User: The target is a Streptomyces septum formation family protein, possibly one domain of it: MFALFLGAPGTGQAFAAADTDDIEVGDCFNTGAEIKAEAPAPLSVDIVPCEEPHQSEVFAVVTLPGGPYPGETKVIATADEKCRGRELFDYIGADPELPDTMRGYYYYPRPDNWADGDREISCFLADSAGPSTGSVRAATS

The starting minibinder is: QVIIRFGDESLFDLFIDAAEAKYGIKIEEDNEEVKEAYEALKELIRRYRNGEISAEEFRREFKRLLAEFLEALERAREEREQ

Computed backbone of the complex, before any changes:
Amino acid sequence: MFALFLGAPGTGQAFAAADTDDIEVGDCFNTGAEIKAEAPAPLSVDIVPCEEPHQSEVFAVVTLPGGPYPGETKVIATADEKCRGRELFDYIGADPELPDTMRGYYYYPRPDNWADGDREISCFLADSAGPSTGSVRAATS
Amino acid sequence: QVIIRFGDESLFDLFIDAAEAKYGIKIEEDNEEVKEAYEALKELIRRYRNGEISAEEFRREFKRLLAEFLEALERAREEREQ
């Protein structure tokens, strides 16, 4: 079979770099740096298929109410609470394989992100042992 | 922006928190059957981390005990919903 120009620039990289507020549940992604606590968040992430090596897998995205910025302390407290909500259970399901080195993380909007319209907390998993392949999401069948 | 690690515990502990949120049940407080099933899971994990059982034995027993835990959660939720 011989494919000529049909217009799409698509390759195996249709998941181009995305802002952190463009992340969706089920996305797997890489950054240019190790995922660790207190690290600066990147401006964007490279979303990849979950069957390819990836640092992180998103299990929840929480949208905060509009209005004035609640304050960073309150945003962090909300993120801690919401990322511990039912979404992880729903995502992993009844037959989890739970690597001992896997940890939970989130991105949250700071005041300048909020001023730009960002209202999303993204909850994700990353393995301190290195990149993963495959998804922890419940078997779809 | 800054990446925050929530919780210092393993993914299992986060999964348990999520189960409490899903079922509306405090696993160590609200129901004795649920608490006992949870304690069995914790004991299995302790044994595995201490090298007392193989990874294959752990995976089999974990699936079994987790199923029992989830069934206990469902029963407890049904009792509370009347």
């Amino acid at each position: 079979m011989f494919a000529l120009f049909l217009g799409a620039p698509g390759t195996g990289q249709a998941f181009a770099a995305a802002d952190t507020d463009d992340i969706e549940v089920g996305d797997c992604f890489n950054t240019g740096a190790e995922i660790k606590a207190e690290a600066p968040a990147p401006l964007s992430v490279d979303i990849v298929p979950c069957e390819e090596p990836h640092q992180s897998e998103v299990f929840a995205v929480v949208t905060l109410p509009g209005g004035p910025y609640p304050g960073e302390t309150k945003v962090i407290a909300t993120a801690d609470e919401k990322c511990r909500g039912r979404e992880l259970f729903d995502y992993i399901g009844a037959d989890p394989e739970l690597p001992d080195t896997m940890r939970g993380y989130y991105y949250y909007p700071r005041p300048d992100n909020w001023a730009d319209g960002d209202r999303e907390i993204s909850c994700f998993l990353a393995d301190s042992a290195g990149p993963s392949t495959g998804s922890v999401r419940a078997a779809t069948s | 922006q800054v990446i925050i690690r929530f919780g210092d515990e393993s993914l299992f502990d986060l999964f348990i928190d999520a189960a409490e949120a899903k079922y509306g049940i405090k696993i160590e407080e609200d129901n004795e059957e649920v608490k006992e099933a949870y304690e069995a899971l914790k004991e299995l994990i302790r044994r595995y981390r201490n090298g007392e059982i193989s990874a294959e034995e752990f995976r089999r027993e974990f699936k079994r005990l987790l199923a029992e835990f989830l069934e206990a959660l469902e029963r407890a939720r049904e009792e509370r919903e009347q």

How does it sit?

Reply: Its first strand pairs with the target's strand at Gly104 and Tyr106, while its first and third helices cover the target's Phe89, Ile92, Pro96 and Leu98. All structures and binding effects here are computed, with a model scoring the interface, and none is measured. This design is the first template, the best so far, against which a step is compared.

User: What does V2Y+E9D+A18Y+L70Q do? Val2 touches target Glu38 and Tyr108, Glu9 grazes Arg103, and Ala18 and Leu70 flank Phe89.

Reply: Predicted binding is much weaker. Binder Asp9 gains a salt bridge to target Arg84, but Gln70 loses steady contact and Tyr18 loses Leu88. The hydrophobic packing may dislike added bulk or polarity.

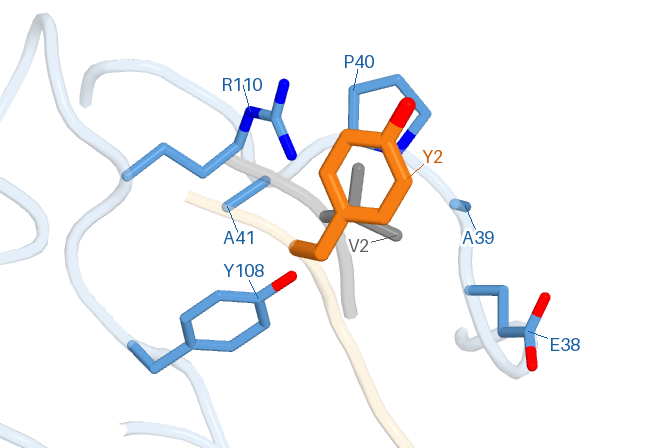
V2Y near target Glu38 and Tyr108, with the old side chain gray, the new orange and target residues blue. Here and below, any dashes link polar atoms that lie close in one sampled model; the description keeps to bonds found in a majority of the models.

User: And Q1W+G7D? Gln1 hydrogen-bonds to target Thr20 and Asp118; Gly7 brushes Arg84.

Reply: It is far inferior by the score. Binder Trp1 spreads across more target surface, and Asp7 bonds to Gly104's backbone, but Gln1's two side-chain bonds vanish. Broader contact perhaps cannot replace them.

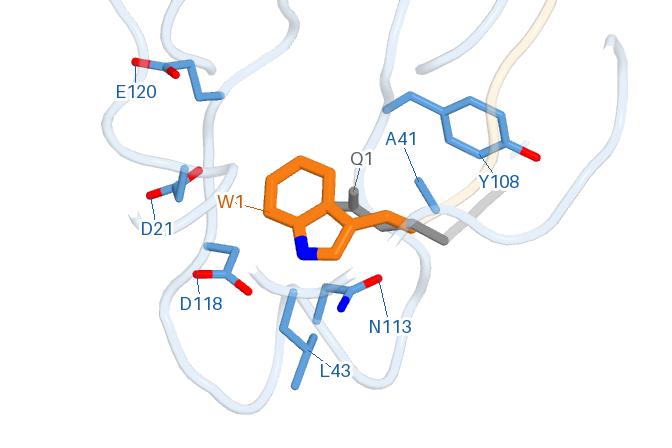
Q1W near target Tyr108, Asn113 and Asp118.

User: Next is I4V+R5Q+F6P+L70W. Ile4, Arg5 and Phe6 line target residues 103–108; Leu70 meets Phe89.

Reply: Predicted binding is far weaker, with no reliable placement. Proline lacks a backbone NH, so binder Pro6 could disrupt pairing with target Gly104.

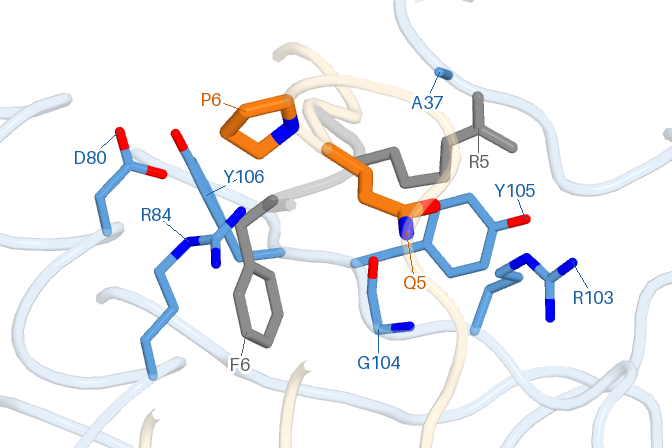
F6P and R5Q near target Arg103, Gly104 and Tyr106.

User: What about Q1N+K22Q+Y23F+K63L? Gln1 bonds to target Thr20 and Asp118, Lys22 pairs with Asp90, Tyr23 touches Phe89, and Lys63 pairs with Asp95.

Reply: The score rates it far inferior, and its position is uncertain. Removing two salt bridges while shortening binder Gln1 may be too much together.

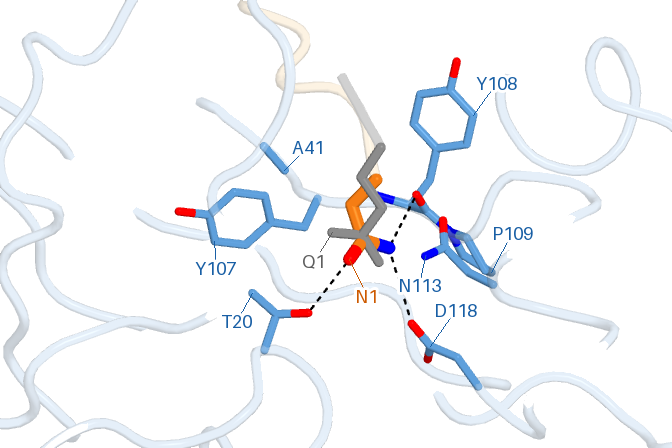
Q1N near target Thr20 and Asp118.

User: And F12R+K63Q? Phe12 rests on target Leu98; Lys63 pairs with Asp95.

Reply: Much weaker binding is predicted, without a trustworthy pose. Putting charge at a hydrophobic contact and losing a salt bridge are both plausible causes.

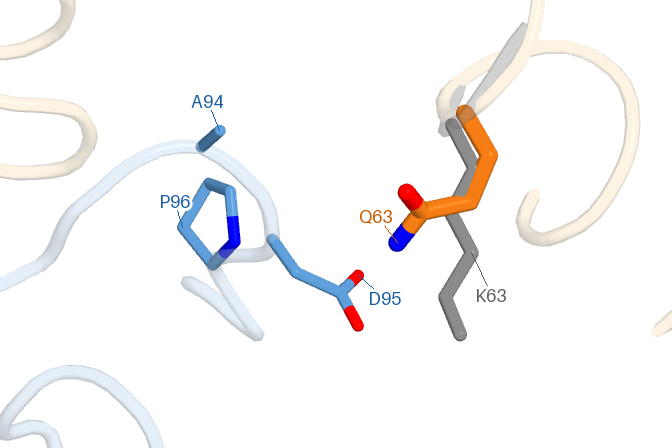
K63Q, laid onto the earlier pose, near target Asp95 and Pro96.

User: How does F6Q+F15N+A18D+Y23L fare? Phe6 nestles against target Phe59, Cys83 and Tyr106; the others touch Phe89.

Reply: It is greatly inferior by the score, and no dependable pose emerges. Three nonpolar contacts turn polar, probably a poor match for this surface.

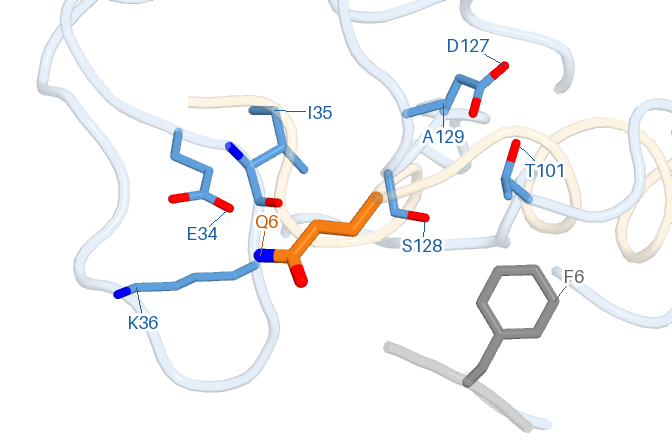
F6Q, laid onto the earlier pose, near target Glu34, Ile35 and Lys36.

User: And F15I+A21V? Phe15 contacts target Phe89 and Ile92; Ala21 contacts Gly85 and Arg86.

Reply: Predicted binding is weaker. Binder Ile15 keeps both partners, but Val21 loses target Arg86 and Tyr23 loses Phe89. Beta-branched side chains may sit awkwardly in this helix.

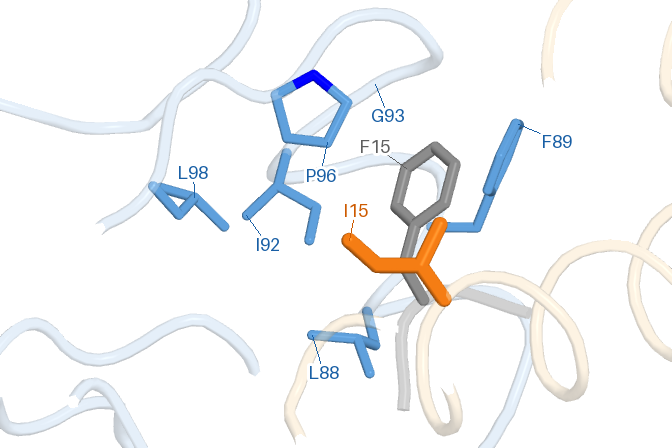
F15I near target Phe89 and Ile92.

User: What follows from I3E+D17G+F62Q+L66P? Ile3 touches target Ile35 and Tyr107, Asp17 pairs with Arg84, Phe62 meets Leu98, and Leu66 meets Pro96.

Reply: Far weaker predicted binding, and no credible docking. Glycine and proline could destabilize two binder helices.

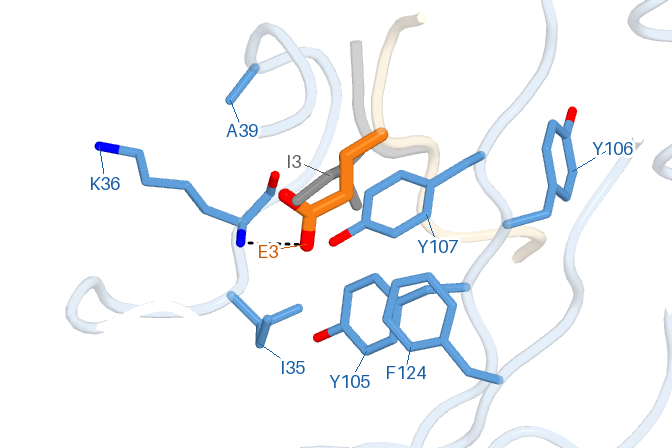
I3E near target Ile35, Tyr105 and Tyr107.

User: And F6L+K22Y? Phe6 lies against target Phe59, Cys83 and Tyr106; Lys22 touches Arg86 and Phe89 and pairs with Asp90.

Reply: Predicted binding is much stronger, making this the template. Binder Leu6 keeps its backbone bond to target Gly104, Tyr22 lies on Arg86 and Phe89, and Glu9 now pairs with Arg84. Leucine may fit more easily, and tyrosine removes a positive charge beside Arg86, though it forfeits the Asp90 bridge. Neither mutation is isolated.

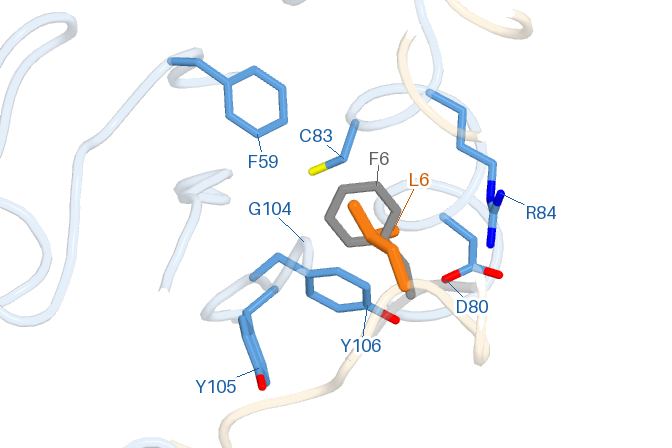
F6L near target Cys83, Arg84 and Tyr106.

User: What about I4H+R5E+F15L+D17K? Ile4 touches target Tyr106 and Tyr108, Arg5 neighbors Arg103, Phe15 spans Phe89 to Leu98, and Asp17 pairs with Arg84.

Reply: By the score, it is far inferior. Binder Leu15 misses target Leu98, and both salt bridges to Arg84 disappear, plausibly because Lys17 repels it.

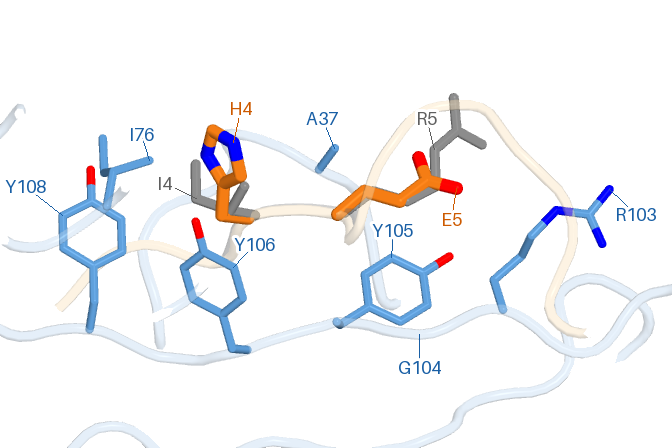
I4H and R5E near target Arg103, Tyr105 and Tyr106.

User: And I3N+F15Y? Ile3 touches target Ile35, Ala41, Tyr105 and Tyr107; Phe15 covers Phe89, Ile92, Pro96 and Leu98.

Reply: Predicted binding is about unchanged, so the template stays. Binder Asn3 retains only target Tyr107, while Tyr15 adds a hydrogen bond to Gly93's backbone. The effects may cancel, or both be small.

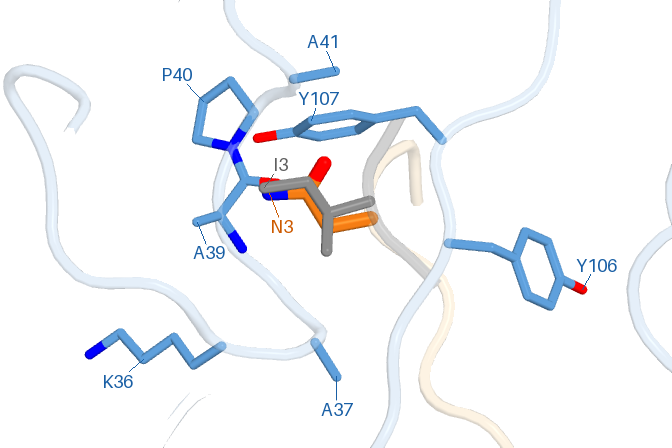
I3N near target Ala41 and Tyr107.

User: Next is L11F+R49K. Leu11 touches target Leu98, Met102 and Leu125; Arg49 pairs with Asp100.

Reply: It is inferior by the score. Binder Phe11 reaches more residues but loses the backbone bond to target Met102, and Lys49 only grazes Asp100. The ring may be too bulky.

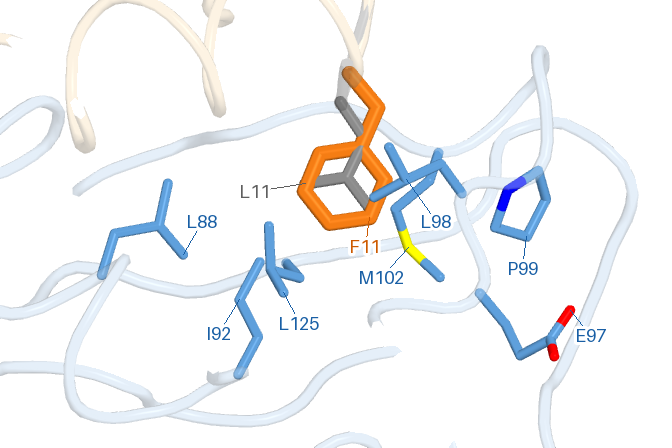
L11F near target Leu98, Met102 and Leu125.

User: And V2N+I3N? Val2 touches target Glu38 and Tyr108; Ile3 bonds to the backbones of Glu38 and Ala39.

Reply: The score is essentially level. Binder Asn2 keeps target Tyr108, but Asn3 hardly engages. This suggests Ile3's many contacts contribute little.

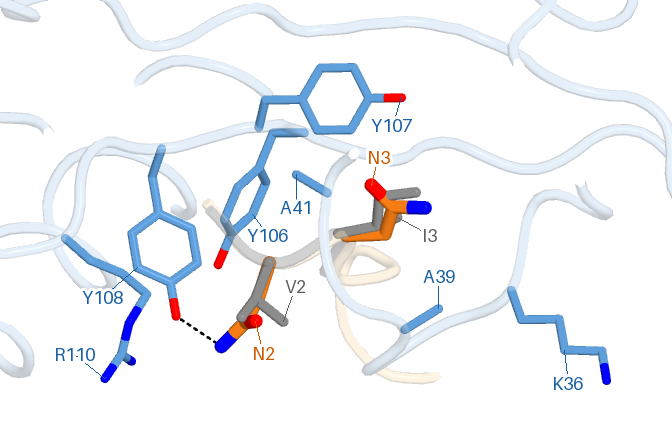
I3N and V2N near target Ala39, Tyr107 and Tyr108.

User: What does S10P+L11F do? Ser10 skims target Met102 and Arg103; Leu11 packs against Leu98 and bonds to Met102.

Reply: Predicted binding is much weaker. The Met102 bond goes again, and binder Phe12, Phe15 and Phe62 all lose target Leu98. Phe11 may crowd them out, with Pro10 possibly adding strain.

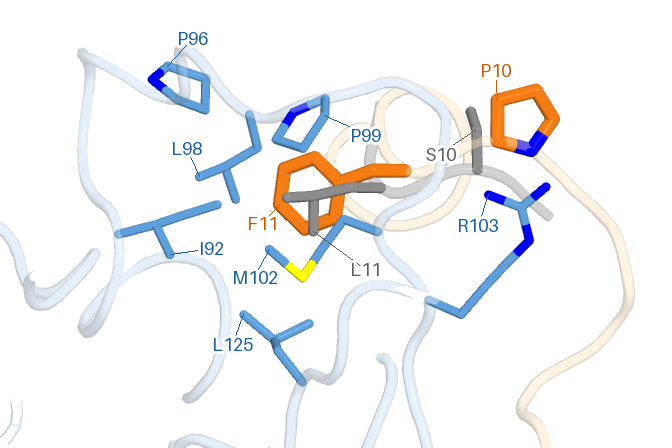
L11F and S10P near target Leu98 and Met102.

User: And S10L+A21Q+R59Y+L70I? Ser10 skims target Met102, Ala21 touches Gly85 and Arg86, Arg59 has no steady partner, and Leu70 meets Phe89 and Ala94.

Reply: Weaker binding is predicted. Binder Leu10 settles against target Asp100, which loses its bridge to binder Arg49, a possible cause. Binder Gln21 and Ile70 keep their partners.

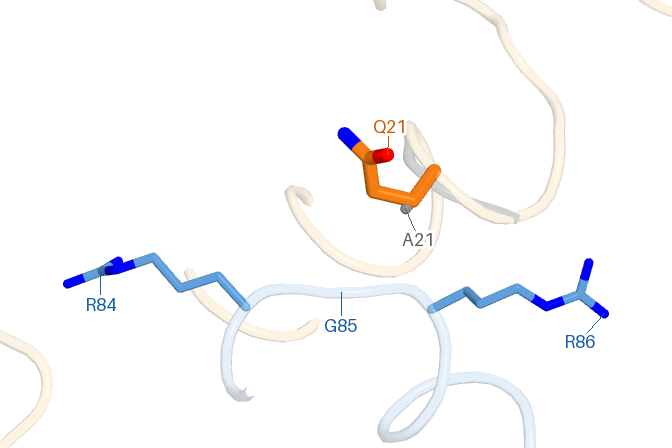
A21Q near target Gly85 and Arg86.

User: How about I4R+Y22H? Ile4 contacts target Tyr106 and Tyr108; Tyr22 contacts Arg86 and Phe89.

Reply: The score finds it inferior. Binder Arg4 gains a salt bridge to target Glu38, but His22 loses Arg86. The smaller ring may cost more than the bridge returns.

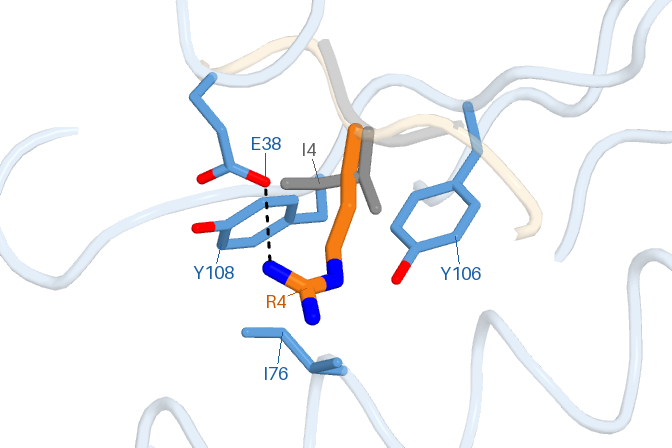
I4R near target Glu38, Tyr106 and Tyr108.

User: And L11G+L14I+F15L+A21Q? Leu11 and Phe15 share target Leu98, Leu14 brushes Leu88, and Ala21 touches Arg86.

Reply: Predicted binding is far weaker, with placement unresolved. Glycine may loosen the binder's helix while smaller side chains thin its packing.

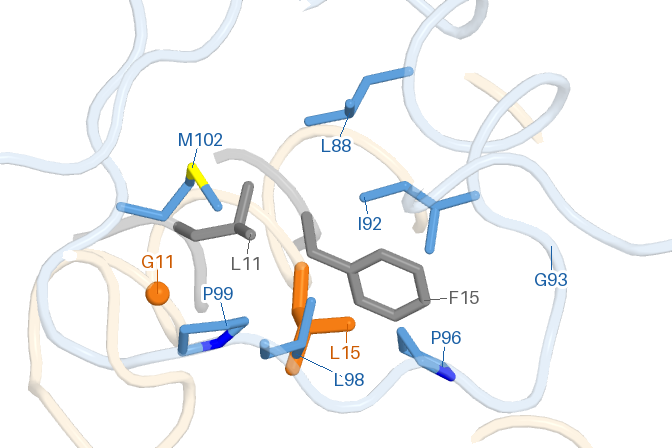
F15L and L11G, laid onto the earlier pose, near target Ile92, Leu98 and Met102.

User: What about L6A+F15E? Leu6 contacts target Cys83, Arg84 and Tyr106; Phe15 covers Phe89, Ile92, Pro96 and Leu98.

Reply: It is far inferior by the score and lacks a convincing pose. Binder Ala6 probably leaves a gap, and Glu15 brings charge to a hydrophobic patch.

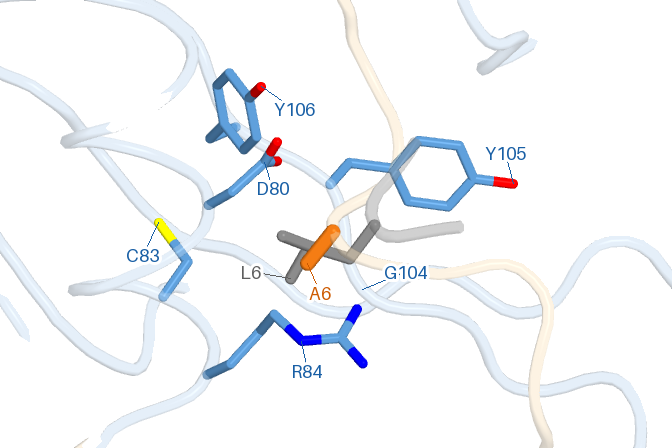
L6A near target Cys83, Arg84 and Tyr106.

User: And R5P+S10T+L11A+F15Y? Arg5 touches target Arg103 and Tyr105, Ser10 skims Met102, Leu11 contacts Leu98, Met102 and Leu125, and Phe15 covers Phe89 and Ile92.

Reply: Predicted binding is stronger, and this becomes the template. Binder Pro5 meets target Ala37 and Tyr105, Ala11 keeps the Met102 backbone bond, and Tyr15 bonds to Gly93's backbone. Removing repulsion with Arg103 may help, but no mutation can take sole credit.

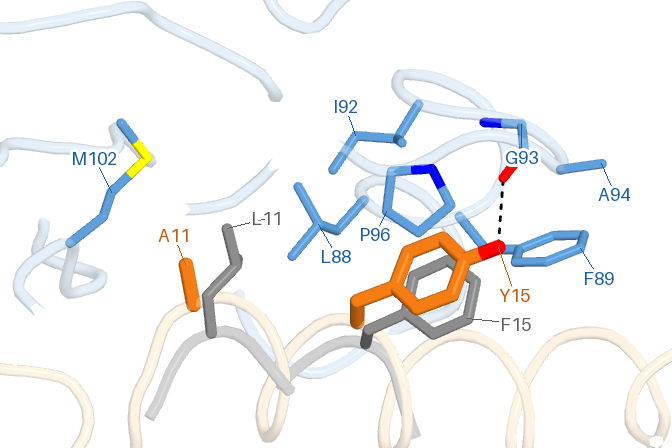
F15Y and L11A near target Phe89, Gly93 and Met102.

User: Which design is best overall?

Reply: That one, far superior to the start by the score and confidently placed. It carries F6L+K22Y and R5P+S10T+L11A+F15Y: QVIIPLGDETAFDLYIDAAEAYYGIKIEEDNEEVKEAYEALKELIRRYRNGEISAEEFRREFKRLLAEFLEALERAREEREQ

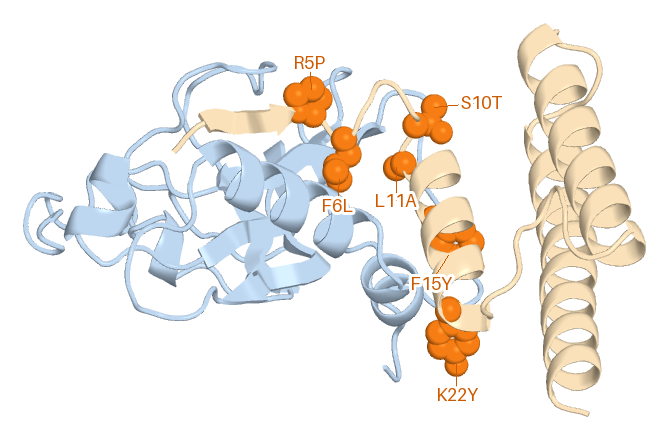
The final complex, target pale blue and binder pale orange, with side chains changed from the start as orange spheres.

User: What does this target want from a binder?

Reply: The predictions favor backbone bonds from binder positions 4, 6 and 11 to target Tyr106, Gly104 and Met102, with leucine at 6 and alanine or leucine at 11. They favor aromatic rings at binder 15 and 22 around target Phe89, supported by small Ala18 and Ala21 and nonpolar residues at 62, 66 and 70.

The best designs also keep binder Gln1, acids at 9 and 17 facing target Arg84, and Arg49 facing Asp100. Binder positions 2 and 3 tolerate asparagine.

The predictions disfavor phenylalanine at binder 11, polar replacements for the ring at 15, positive charge facing Arg84, and glycine or proline within helices. Every step combines mutations, so these position-level preferences remain inferences.